The target was a bacterial metal-sensing transcriptional repressor.

Target sequence: MRGYYEDKDEVLSRLRRIEGQTRGLQRMVENDEYCIDILTQITAASNALKKVAVSLLDDHIRHCVVEQTEKDKDMVREATAAIGRLIKA

Starting binder sequence: STELEKNADAIIEAYEADPGLKPVAKAIKEVKDASLGTPKGIMVVFLLGLLGVVAAPDKLKALKLVENFAKSVEDKEVRELLLEQAEEIRKAL

Every structure and binding outcome here came from computed predictions, not from measurement.

The first variant, K40L, replaced a lysine in binder helix 3 that hydrogen-bonded to the backbone of target V66. The mutant was expected to bind less avidly than the starting design, which remained the incumbent. Leucine rested against target V65, but this nonpolar contact apparently did not repay the lost hydrogen bond.

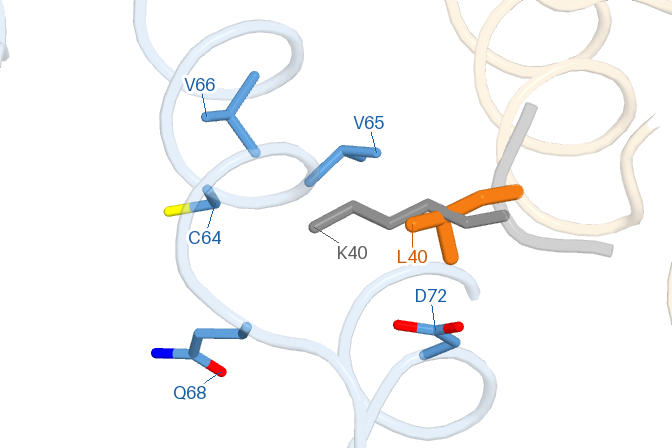
Binder mutation K40L near target V65 and V66, with the old side chain gray, the new one orange and target residues blue. These views use one predicted model apiece and draw its polar contacts as dashes; the description keeps to bonds found in a majority of the models.

V44W/L47I/Q85W altered binder V44, which grazed target I61; L47, which lay against target I61, V76 and A79; and Q85, in helix 5, which met target R77 and T80. Once these mutations were made, the predicted interaction was severely undermined. No reliable bound arrangement emerged. The tryptophans may have crowded the interface, but no single mutation could be blamed.

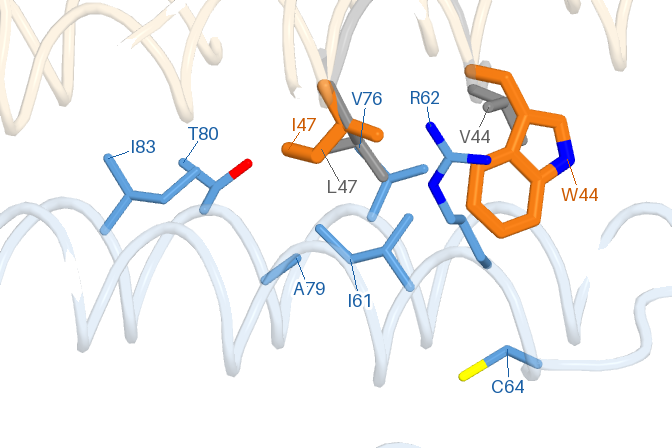
Binder mutations L47I and V44W near target I61, R62, V76 and A79.

V44Q alone placed an amide where valine had skimmed target I61. Our model estimated that it boosted binding, and the variant became the incumbent. Glutamine nestled against target I61 and hydrogen-bonded to the backbone of both I61 and R62. Its length and polar tip probably engaged groups that valine could not.

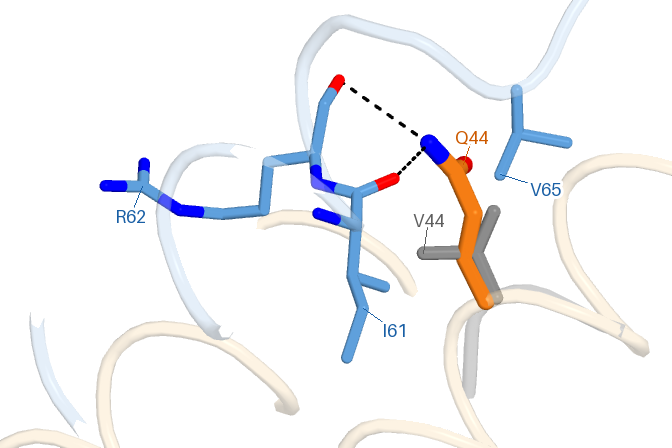
Binder mutation V44Q beside target I61, R62 and V65.

K40V/E77Q/L82F changed binder K40, now resting on target V65; E77, salt-bridged to target K73 but close to the like-charged E70; and L82, which brushed target V76. In the prediction, this variant performed like the incumbent, and it was set aside. Valine met target V66, glutamine scarcely reached target K73, and phenylalanine found no lasting partner. Losing an attraction and a repulsion together may have left the balance unchanged.

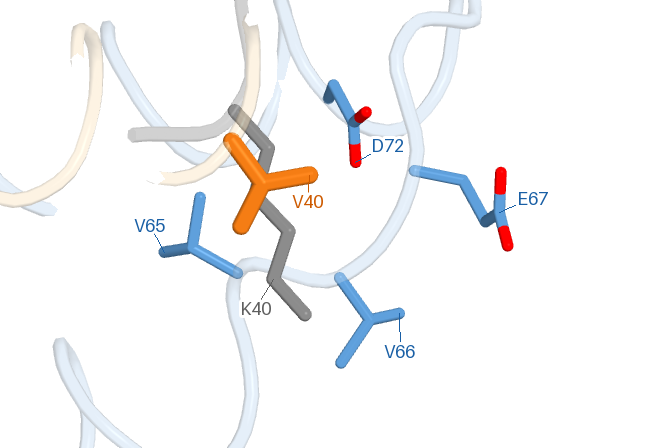
Binder mutation K40V beside target V65 and V66.

L50W enlarged a helix 3 leucine that leaned on target I83. With it swapped in, the design ended up a far weaker predicted binder. Tryptophan still touched I83, but binder V54 parted from target V54, and binder I89 from target I83 and I87. The large ring probably propped the neighbouring surfaces apart.

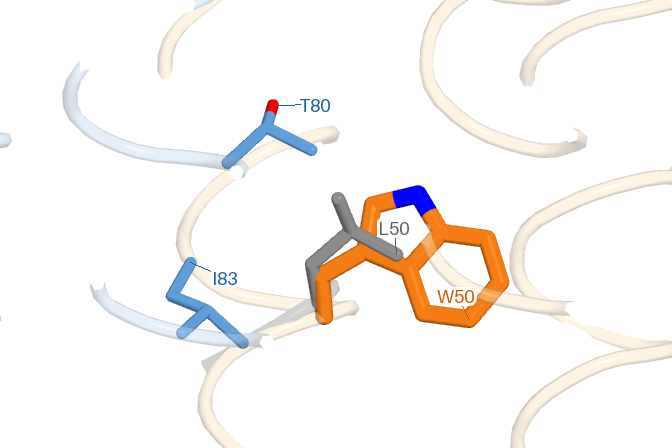
Binder mutation L50W near target T80 and I83.

L48P replaced a helix 3 leucine lying across target D58, I61 and R62. It left the design a much weaker binder in the model. Proline only grazed D58, while binder M43 lost target V76, Q44 lost its hydrogen bond to target I61, and E30 lost a salt bridge to target R62. New contacts from helix 5 did not compensate. Proline lacks a backbone amide hydrogen and likely distorted the helix besides removing packing surface.

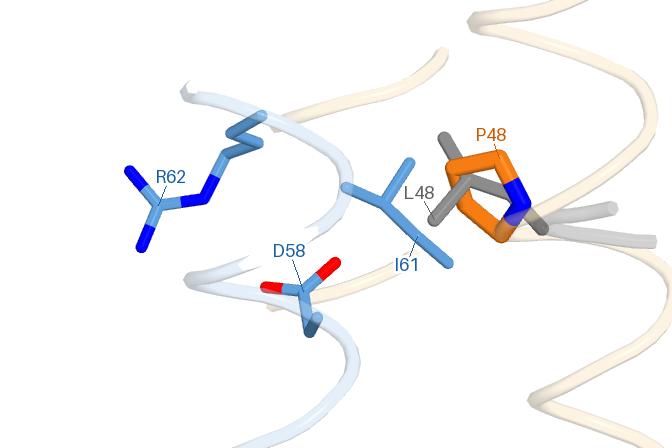
Binder mutation L48P facing target D58, I61 and R62.

Q44M exchanged the glutamine bonded to the backbone of target I61 and R62 for a nonpolar residue of similar length. The mutant was predicted to bind less avidly than the incumbent, so Q44 stayed. Methionine lay against R62 without either hydrogen bond, suggesting that glutamine's advantage came from its amide more than its reach.

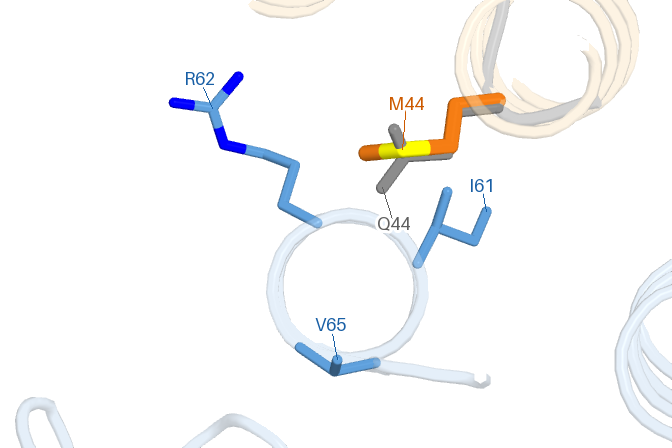
Binder mutation Q44M beside target I61, R62 and V65.

A27S added a hydroxyl to a helix 2 alanine that only just reached target D58 and R62. Once it was made, the modelled interaction was strengthened, and S27 joined Q44 in the incumbent. Serine hydrogen-bonded to both target residues, which apparently outweighed the loss of the salt bridge from binder E30 to target R62.

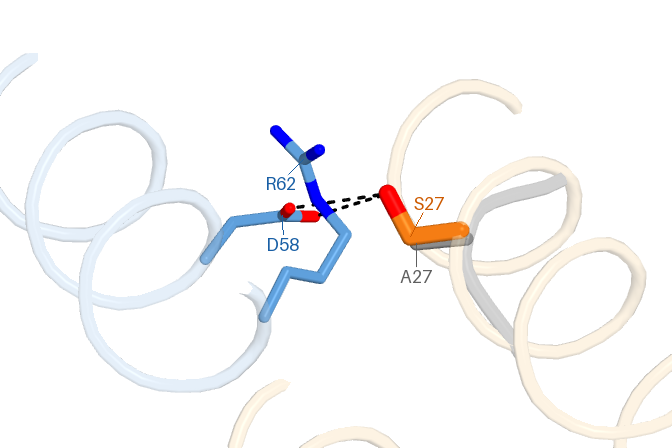
Binder mutation A27S facing target D58 and R62.

V53I/A55L/L93I involved binder V53, which brushed target I87; A55, also in helix 3, which had no consistent partner; and the terminal L93, which rested on target I87. Our model estimated that the combination improved binding, and all three mutations were carried forward. Binder I53 settled against I87 as I93 drew back, L55 covered target K50, K51 and V54, and binder A92 gained target G84 and I87. Broader nonpolar coverage, including the hydrocarbon stems of the lysines, was the likely cause, though no mutation could be credited separately.

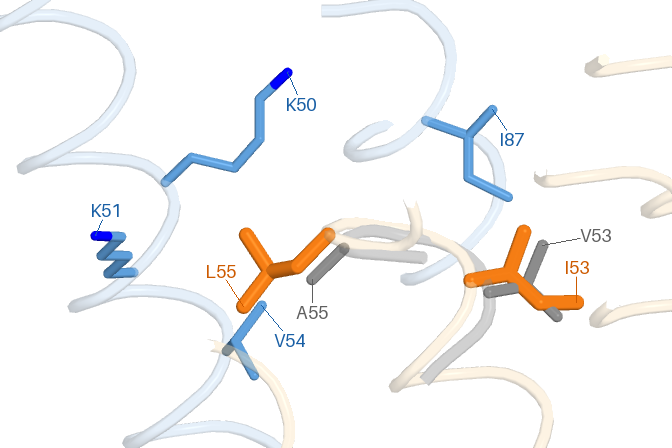
Binder mutations A55L and V53I near target K50, K51, V54 and I87.

E88N removed the charge from a helix 5 residue in glancing contact with target T80. The binder bearing it was predicted to perform like the incumbent, which was retained. Asparagine made no persistent contact, and binder A92 slipped off target I87. Position 88 seemed too peripheral to matter much.

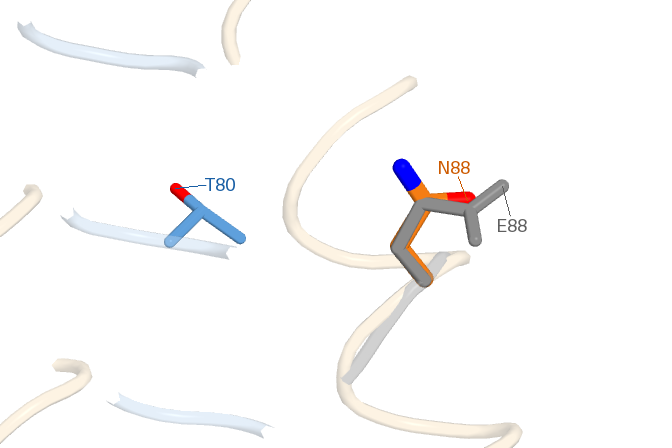
Binder mutation E88N near target T80.

L81E put an acid in place of a helix 5 leucine that touched target K73, V76 and R77. With it swapped in, computed binding ended up about level with the incumbent's, and leucine was kept. Glutamate formed a salt bridge with target R77, plausibly making up for the packing it surrendered.

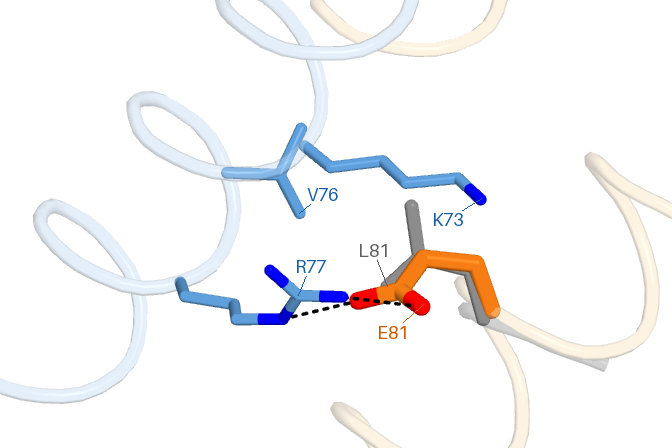
Binder mutation L81E beside target K73, V76 and R77.

I93D introduced an acidic side chain at the binder's C terminus, where isoleucine had skimmed target I87. It left the design an equally good predicted binder and was not adopted. Aspartate found no stable partner, binder A92 lost target G84, I87 and K88, and binder L50 gained target T80. The contacts at this end of the chain appeared to contribute little.

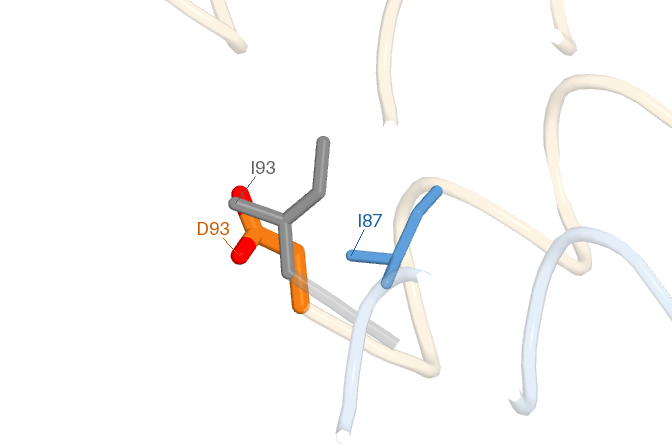
Binder mutation I93D near target I87.

V54W enlarged the binder's helix 3 valine seated against target K50, V54 and L86. The mutant was expected to bind less avidly than the incumbent. Tryptophan kept those partners, added target A53 and I87, and hydrogen-bonded to the backbone of target L86. However, binder L51 lost target V54 and I83, and binder I53 lost target I87. The ring seemingly won its contacts at its neighbours' expense.

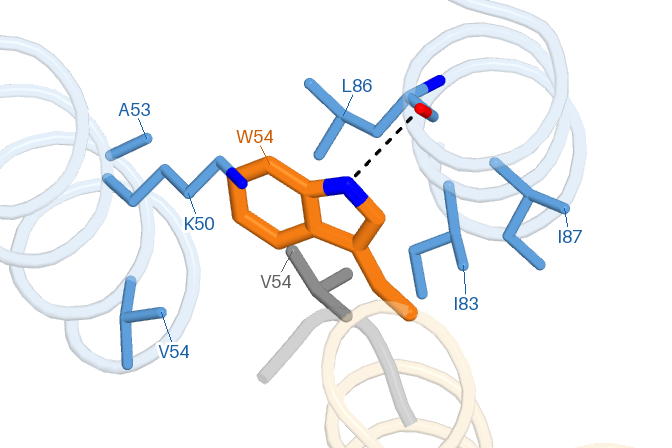
Binder mutation V54W among target K50, A53, V54, L86 and I87.

E88K reversed the charge of the glutamate that lightly touched target T80. Once it was made, the predicted interaction was preserved, and the incumbent stood. Lysine did not engage the target steadily, while binder V31 gained target R62 and binder A92 lost target G84 and I87. As with asparagine, the result suggested that charge mattered little here.

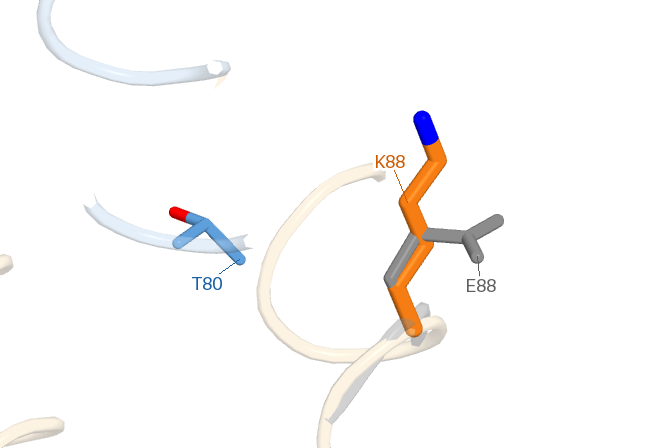
Binder mutation E88K near target T80.

K40R substituted another basic residue for a lysine that by now only brushed target V66. Our model estimated that it did not appreciably change binding, and lysine stayed. Arginine lay against target V65 and hydrogen-bonded to its backbone. The contacts did not explain why this brought no benefit.

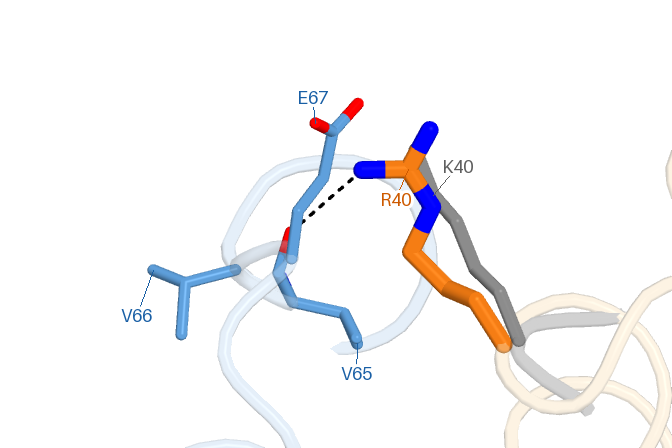
Binder mutation K40R beside target V65, V66 and E67.

K40W/L47W/L51H changed that same lysine and two helix 3 leucines: L47, against target I61, V76 and A79, and L51, against target V54, L57, D58 and I83. The binder bearing these mutations fell far short of the incumbent in the prediction. Binder W40 grazed target R62 and C64, W47 extended its contacts to target T80 and I83, and H51 retained only target V54. Binder S27 lost its hydrogen bonds to the target, and Q44 its bond to target R62. Bulk at 47 and polarity at 51 may both have unseated the helix, but their effects were not separated.

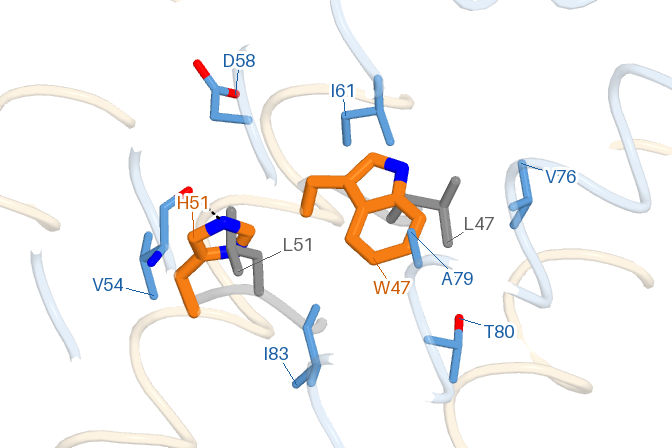
Binder mutations L47W and L51H among target V54, D58, I61, V76 and I83.

The best design overall carried A27S/V44Q/V53I/A55L/L93I. It was predicted to bind far better than the starting design, through a confidently modelled interface.

Final binder sequence: STELEKNADAIIEAYEADPGLKPVAKSIKEVKDASLGTPKGIMQVFLLGLLGIVLAPDKLKALKLVENFAKSVEDKEVRELLLEQAEEIRKAI

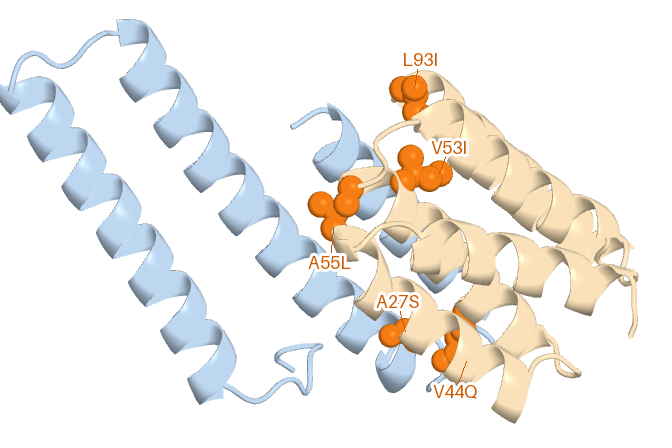
The whole final complex, with the target pale blue, the binder pale orange and side chains that differ from the start as orange spheres.

For this target, the predictions favored a closely fitted aliphatic face on binder helix 3. M43, L47, L48, L50, L51 and V54 covered the target surface formed by V54, L57, I61, V76, A79, I83 and L86. Binder I53 and L55, favored as a set with I93, extended that face over target I87, K50 and K51. Helix 5 supported it, with binder E77, L81, Q85, I89 and A92 running along the target helix from K73 to K88.

Polar groups were favored around target D58, I61 and R62: a small hydroxyl at binder position 27, and an amide at 44 long enough to reach the target backbone. Binder positions 88 and 93 tolerated changes of charge, 81 accepted either leucine or a salt-bridging glutamate, and 40 accepted arginine, although leucine alone fared worse. The predictions disfavored methionine in place of glutamine at 44, proline at 48, tryptophan at 50 or 54, and both tryptophan-bearing combinations that altered L47. Added bulk appeared useful only where it left the central packing intact.